Designing an antibody Fv against a Streptomyces GAF domain-containing protein

Target sequence: MRLLGRSGDGAAAEDFGFLGLLLAGDRDIAGFVERTIGQVVAYDERRGTDLLRTLDAYFTCGMSPARTKDELHVHVNTVAQRLERVGRLLGEDWQSPARALEIQLALRLHRLSAPPRH

Starting heavy chain (HC) and light chain (LC), each numbered sequentially: VH: QVQLQQSGPELVRPGVSVKISCKGSGYTSKISFMHWVKQSHAESLEWIGVIDLNEAATNYNQKFKDKATMTVDISSSTAYLELARLTSEDSAIYYCAREKGFKQYMPYWGQGTLVTVSS VL: DIVMTQTPKFLLVSAGDKVTITCKASQSVDDMLTWYQQKPGQSPKLLIYYASNRYTGVPDRFTGSGYGTDFTFTISTVQAEDLAVYFCQQTNSDVFTFGGGTKVEIK

Predicted starting complex, target first:
């Protein structure tokens, strides 16, 4: 039961990714979000693309390109093109169970930290 | 080894429809997109469209929207291309080609199916 | 549709020569440009993906380069077995489009 003391043990919260966020409380939420999806956010800002929205819809639609394209009102190969770009930004393992969980958490935390839309 | 086996050549009269099959084997990926390509002559390749082999979602080149219908039998991993109301302009070799994941390139091609439309 | 203009249409070369083929896109396709080889009587074979990456098993003499609208494919030292038609393809838009092909013959 020394998890609260780990910050003094020479291990930073960011060294543990998702588990570091859970173990460290909310001390590094912004750092976790930045390390997990920051490249996708930055790419969308630079290029005027919808990668982050597509990634969020993909997970909400159960990782189905067919349901994702219906949700976004685009072609199925448009979804595939965007998700390939996401994979090139986040790494080839982005759909693995562990990475997918981290990305989904980061997407929800990012939405909570964003300014309200109206 | 990923292998794509297409159905044999078709010799048909104008106005008839044909249905070409493309059966795949040796897949290790859960994500499976099949593309169809028309070759009218040695220096003419045209993309017909793409089908998601898992859920049958499609996108067609608009040039082929009224000519071609792509379907899939998910249980057998067999894709189909149906060509309707054939004319001499439809005489070509038709290829199926499988995309690797979401990569947008096709390392795996069927052997091609020759369709000949004659009066 | 994105038009891919492929040049030249035909090359007659000697073994050992350098072959250069270009493709120009009517609008940017980023790096979403693929090169295929089709030998007589065969299906297309993937050589280069994402403009410059050789697919597994493709010899080093085949290279690609470019980004945006201008792309180049090169065979550094052509061999007799390289007799084929070569095609570029863009995959950055809803409709994939091929170049018109380049026939390479070895004299």
């Amino acid at each position: 039961m020394r998890l609260l003391g780990r910050s003094g043990d020479g291990a930073a919260a960011e060294d543990f990714g998702f588990l570091g966020l859970l173990l460290a409380g909310d001390r590094d939420i912004a750092g976790f979000v930045e390390r997990t999806i920051g490249q996708v956010v930055a790419y969308d800002e630079r290029r005027g693309t919808d990668l982050l929205r597509t990634l969020d819809a993909y997970f909400t639609c159960g990782m189905s390109p067919a349901r994702t394209k219906d949700e976004l009102h685009v072609h199925v190969n448009t979804v595939a093109q965007r998700l390939e770009r996401v994979g090139r930004l986040l790494g080839e393992d982005w759909q693995s169970p562990a990475r997918a969980l981290e990305i989904q958490l980061a997407l929800r935390l990012h939405r909570l930290s964003a300014p309200p839309r109206h | 080894q990923v292998q794509l086996q297409q159905s044999g050549p078709e010799l048909v009269r104008p106005g008839v429809s044909v249905k070409i099959s493309c059966k795949g084997s040796g897949y290790t990926s859960k994500i499976s997109f099949m593309h169809w390509v028309k070759q009218s002559h040695a220096e003419s390749l045209e993309w017909i469209g793409v089908i998601d082999l898992n859920e049958a979602a499609t996108n067609y080149n608009q040039k082929f929207k009224d000519k071609a219908t792509m379907t899939v039998d998910i249980s057998s991993s067999t894709a189909y291309l149906e060509l309707a109301r054939l004319t001499s302009e439809d005489s070509a070799i038709y290829y199926c080609a499988r995309e690797k994941g979401f990569k947008q390139y096709m390392p795996y091609w069927g052997q091609g199916t020759l369709v000949t439309v004659s009066s | 549709d994105i038009v891919m203009t492929q040049t030249p249409k035909f090359l007659l070369v000697s073994a050992g020569d350098k072959v250069t083929i270009t493709c120009k896109a009517s609008q940017s396709v980023d790096d979403m440009l693929t090169w295929y080889q089709q030998k007589p009587g065969q299906s297309p074979k993937l050589l280069i993906y994402y403009a410059s990456n050789r697919y597994t098993g493709v010899p080093d003499r085949f290279t690609g380069s470019g980004y945006g609208t201008d792309f180049t494919f090169t065979i550094s030292t052509v061999q007799a077995e390289d007799l084929a038609v070569y095609f570029c393809q863009q995959t950055n838009s809803d409709v994939f489009t091929f170049g018109g092909g380049t026939k390479v013959e070895i004299k």

Every structure here, and every gain, loss or unchanged outcome, is a computed estimate rather than a measurement.

1. LC Asn53, in CDR-L2, makes no lasting contact with the target, so what does the substitution N53D do? Result: It is predicted to weaken binding greatly, and the starting design remains the baseline. Asp53 makes no contact either, while HC Phe102 loses its contact with target Glu84. An added negative charge may be unwelcome in a loop that meets this glutamate, but the contacts do not explain so large a drop.

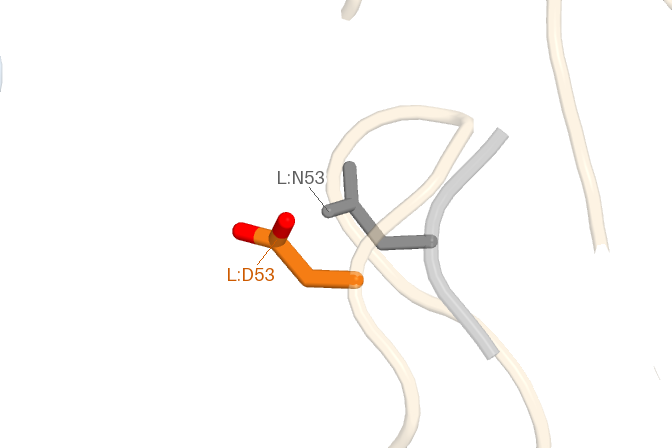
LC N53D, with the old side chain gray and the new one orange; target residues, blue in these close-ups, are too distant to appear here. Dashes in these pictures mark polar contacts in a single prediction; the description keeps to bonds found in a majority of the models.

2. HC Val50, in CDR-H2, rests against target Asn77; how does the slightly larger side chain of V50I fare? Result: By the model, the variant is about as likely to bind as the baseline, which stays. Ile50 meets the same asparagine, so either branched hydrophobic residue seems to serve.

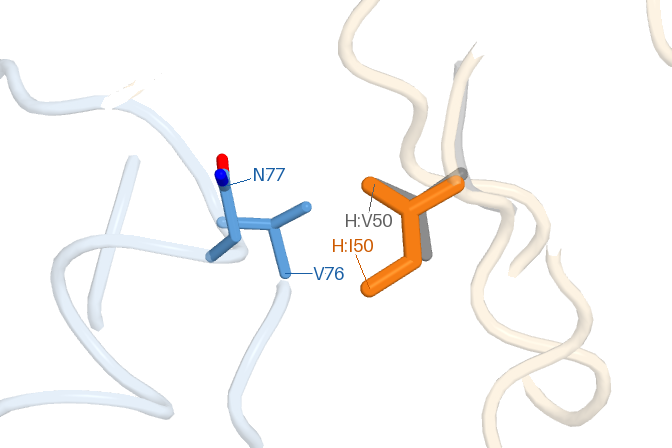
HC V50I with target Val76 and Asn77.

3. What happens when K100E reverses the charge of HC Lys100, a CDR-H3 residue with no regular target partner? Result: Little change in binding is predicted, and the substitution is not kept. Glu100 also stays off the target, which probably explains why either charge is tolerated.

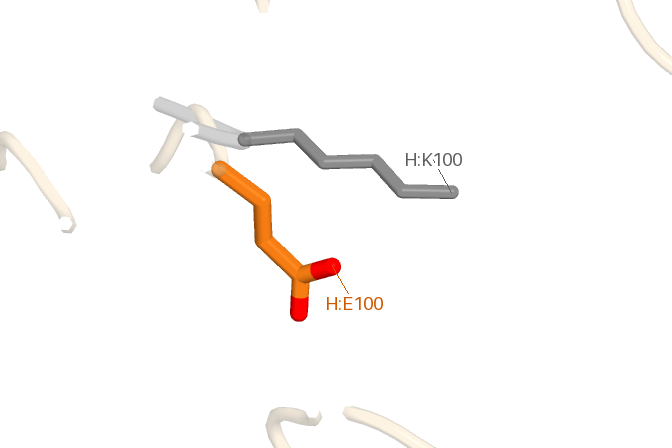
HC K100E, with no target residue near enough to draw.

4. Neither HC Ser32 in CDR-H1 nor HC Met106 in CDR-H3 holds a contact with the target; what follows from S32A and M106A together? Result: The pair is expected to hurt and is discarded. The alanines make no contacts, but HC Phe102 loses target Tyr58 and Leu83, HC Phe33 trades target Pro65 for Asn77, and LC Asp30 gains a salt bridge to target Arg85. Removing the bulky methionine may leave CDR-H3 less well supported, although this variant cannot separate the two substitutions.

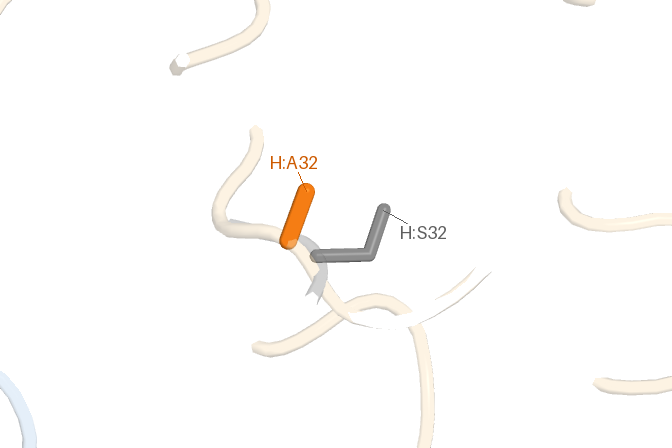
HC S32A, with no target residue in range.

5. Suppose HC S32A is instead paired with HC S29Y, at another CDR-H1 serine that does not engage the target: what then? Result: Predicted binding stays about level, so the baseline stands. Neither new residue engages the target, though HC Ile31 now leans on target Pro65. This points toward M106A as the trouble in variant 4, unless Tyr29 is masking a cost of Ala32.

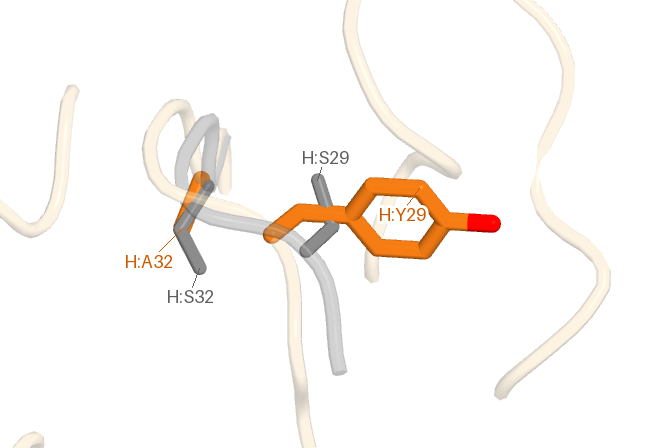
HC S29Y and S32A, with no target residue close enough to show.

6. HC Ile31, in CDR-H1, only grazes target Gln95; what comes of exchanging it for its isomer with I31L? Result: The variant is much less likely to bind, by the model, and is dropped. Leu31 keeps no target contact, HC Phe102 loses target Tyr58 and Ala80, and HC Phe33 again shifts from target Pro65 to Asn77. The salt bridge from LC Asp30 to target Arg85 also returns. Isoleucine branches closer to the backbone than leucine, and that shape may help position the two phenylalanines.

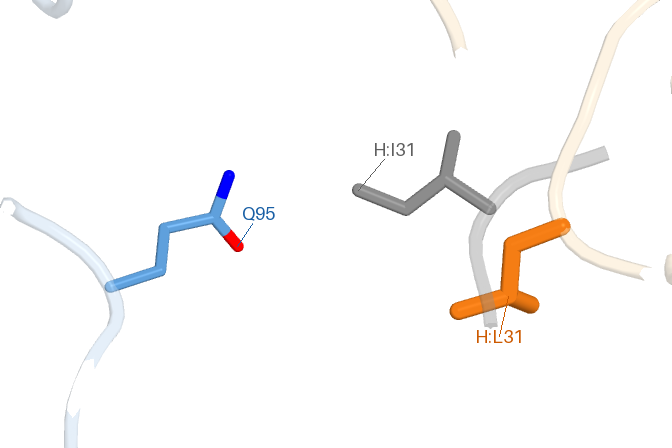
HC I31L with target Gln95.

7. HC Phe102, in CDR-H3, sits among target Tyr58, Pro65, Ala80, Leu83, Glu84 and Trp94; what is the effect of F102E? Result: It is predicted to impair binding severely, so phenylalanine stays. The variant yields no reliable bound structure from which to read contacts. Glutamate would presumably bury a charge in a largely hydrophobic pocket, next to the like-charged target Glu84, while giving up the ring that fills it.

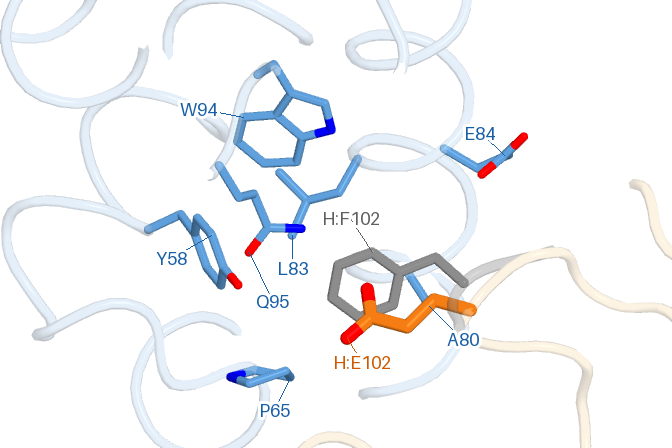
HC F102E, overlaid on the baseline's pose, with target Tyr58, Pro65, Ala80, Leu83, Glu84, Trp94 and Gln95.

8. HC Asp52, in CDR-H2, brushes target Pro65 and Ala66; what does lengthening it by one carbon with D52E do? Result: The substitution is predicted to strengthen binding, and this variant becomes the baseline. Glu52 lightly touches target Val76, and HC Ile31 gains a contact with target Pro65. With the charge unchanged and no new salt bridge, the benefit plausibly comes from reach and a closer fit around this nonpolar patch.

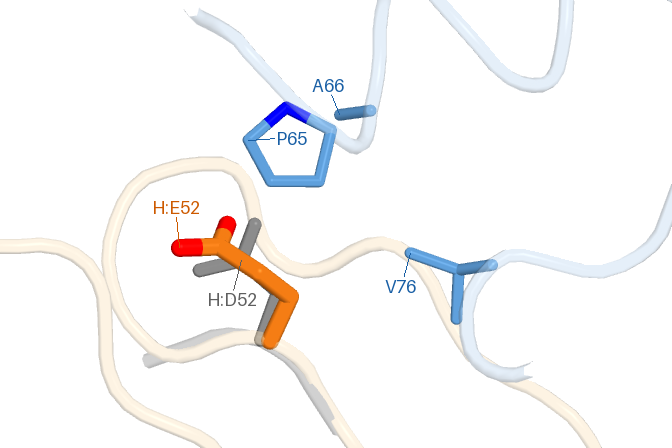
HC D52E with target Pro65, Ala66 and Val76.

9. What if HC E52D shortens the glutamate beside target Val76 again, while HC A56G trims a CDR-H2 alanine that has no target partner? Result: Weaker binding is predicted, and the baseline keeps Glu52 and Ala56. Asp52 resumes its faint contacts with target Pro65 and Ala66, and Gly56 makes none. Undoing the previous gain could account for the loss, so the effect of glycine is unclear.

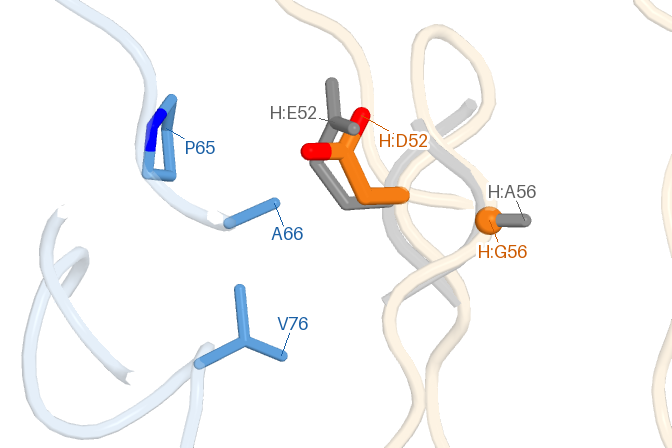
HC E52D and A56G with target Pro65, Ala66 and Val76.

10. HC Ala57, in CDR-H2, nestles against target Ala66 and Val76; how does the hydroxyl added by A57S affect things? Result: It is expected to hurt, and alanine is retained. Ser57 touches the same two residues but gains no hydrogen bond to the target. A polar group between nonpolar side chains probably gives up water without compensation.

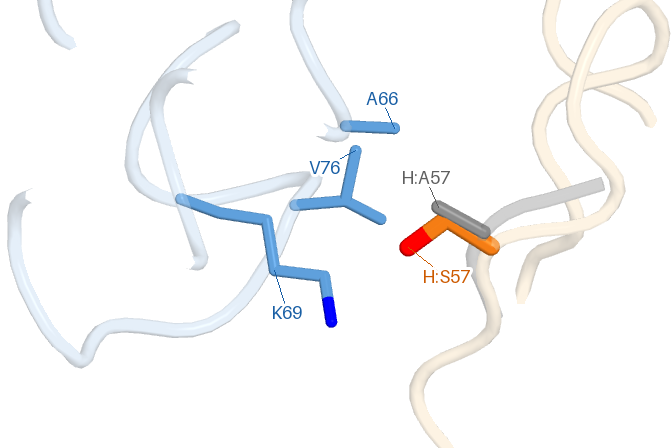
HC A57S with target Ala66, Lys69 and Val76.

11. HC Glu99 in CDR-H3 and LC Asn53 in CDR-L2 both lack stable target contacts; what do HC E99T and LC N53T do together? Result: The pair is predicted to improve binding, and both join the baseline. Neither threonine engages the target, but HC Gln104 gains a backbone hydrogen bond with target Glu84, while HC Phe33 loses target Val76. The effect looks indirect, perhaps through loop shape or the removal of a negative charge, and cannot be assigned to either substitution alone.

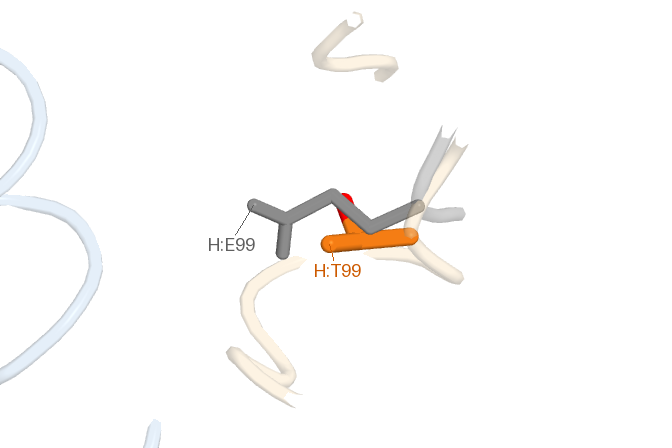
HC E99T, with no target residue near enough to appear.

12. HC Tyr105 in CDR-H3 skims target Glu84, while LC Tyr50 in CDR-L2 hydrogen-bonds to it and lies against both it and target Arg88; what follows from HC Y105D with LC Y50T? Result: The model finds binding about as likely as before, and neither is adopted. Thr50 keeps only faint contact with those two residues, and Asp105 puts a like charge near Glu84. HC Gln104 loses its hold on target Glu84, and HC Lys103 loses a salt bridge to target Glu92. These losses look costly, so the contacts leave the neutral outcome unexplained.

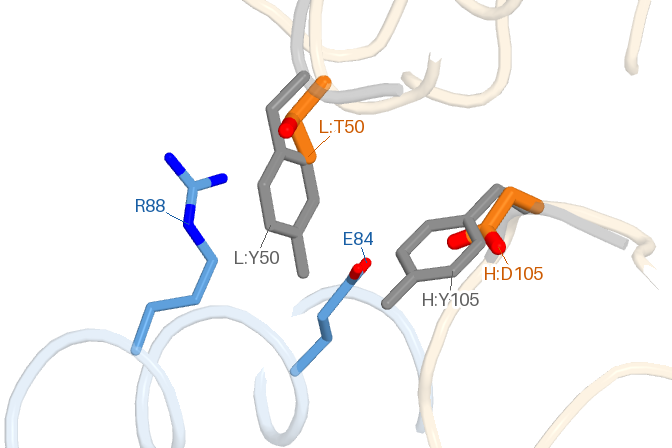
LC Y50T and HC Y105D with target Glu84 and Arg88.

13. HC Gln104, in CDR-H3, lies along target Ala80, Gln81 and Glu84, with a backbone hydrogen bond to the last; how does a positive charge from Q104K fare? Result: The variant is less likely to bind, by the model, so glutamine stays. Lys104 keeps Ala80 and Gln81 but leaves Glu84, bonding instead to the backbone of target Asn77. LC Asn92 and Asp94 gain hydrogen bonds to target Gln81 and Thr78, respectively. However, HC Asn59 loses its bonds to target His75 and Asn77, and LC Tyr67 loses one to target Arg47. The longer side chain appears to disturb an established polar network.

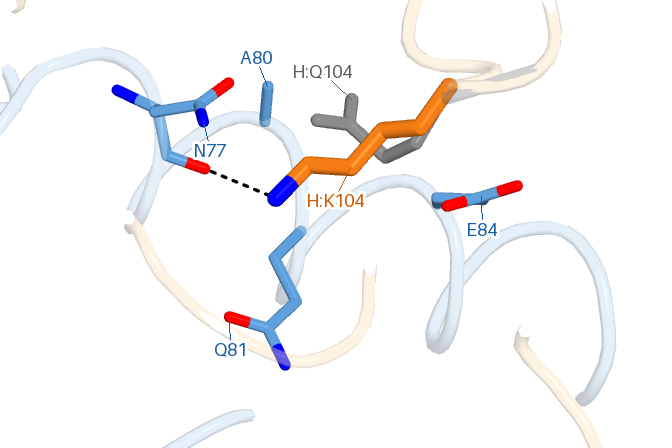
HC Q104K with target Asn77, Ala80, Gln81 and Glu84.

14. What happens when HC A57G removes the methyl group against target Ala66 and Val76, and LC Y50A removes the ring against target Glu84 and Arg88? Result: Together they are predicted to impair binding, leaving the baseline unchanged. Gly57 only brushes target Ala66, Lys69 and Val76, LC Ala50 makes no lasting contact, and HC Glu55 no longer rests on target Ala66. Either deletion could contribute, though variants 10 and 12 suggest that HC position 57 is the more sensitive.

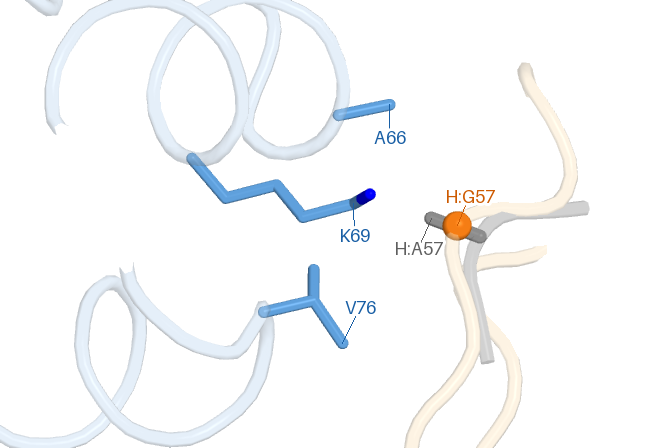
HC A57G with target Ala66, Lys69 and Val76.

The best design is variant 11, carrying HC D52E, HC E99T and LC N53T. Its interface is modelled with confidence, and it is predicted to bind far better than the start.

Final sequences: VH: QVQLQQSGPELVRPGVSVKISCKGSGYTSKISFMHWVKQSHAESLEWIGVIELNEAATNYNQKFKDKATMTVDISSSTAYLELARLTSEDSAIYYCARTKGFKQYMPYWGQGTLVTVSS VL: DIVMTQTPKFLLVSAGDKVTITCKASQSVDDMLTWYQQKPGQSPKLLIYYASTRYTGVPDRFTGSGYGTDFTFTISTVQAEDLAVYFCQQTNSDVFTFGGGTKVEIK

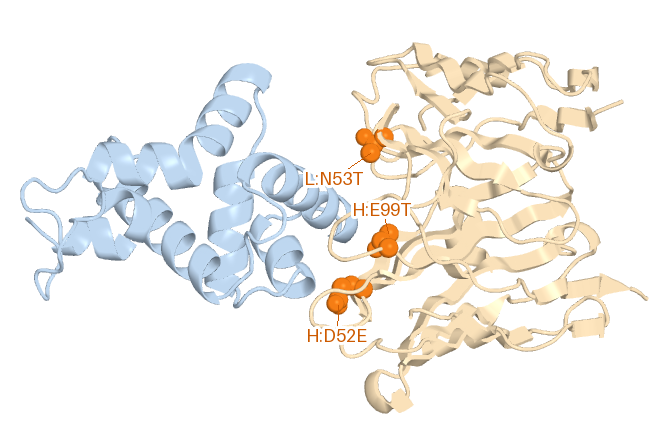
The final complex, with the target pale blue, the binder pale orange and side chains that differ from the start as orange spheres.

For this target, the predictions favor a large hydrophobic side chain, phenylalanine here, at HC 102, filling the pocket around target Tyr58, Leu83 and Trp94. Near target Pro65, Ala66 and Val76, they favor isoleucine at HC 31, glutamate at HC 52 and a small nonpolar alanine at HC 57, alongside HC Phe33. Neutral glutamine suits HC 104, and threonines at HC 99 and LC 53 are favored as a pair.

The modelled interface also has polar contacts at positions never varied. HC Asn59 and LC Asp94 meet target His75 and Asn77, and the backbones of LC Thr91 and Ser93 bond to target Gln81. Salt bridges join HC Glu55 to target Arg67, HC Lys103 to target Glu92, LC Asp30 to target Arg47, and LC Asp31 to target Arg85 and Arg88.

The predictions argue against glutamate at HC 102, aspartate at LC 53, leucine at HC 31, serine at HC 57 and lysine at HC 104, and more tentatively against shrinking HC Met106 or Ala57. Residues with little or no target contact deserve care too, since they figure in both gains and in two of the largest losses.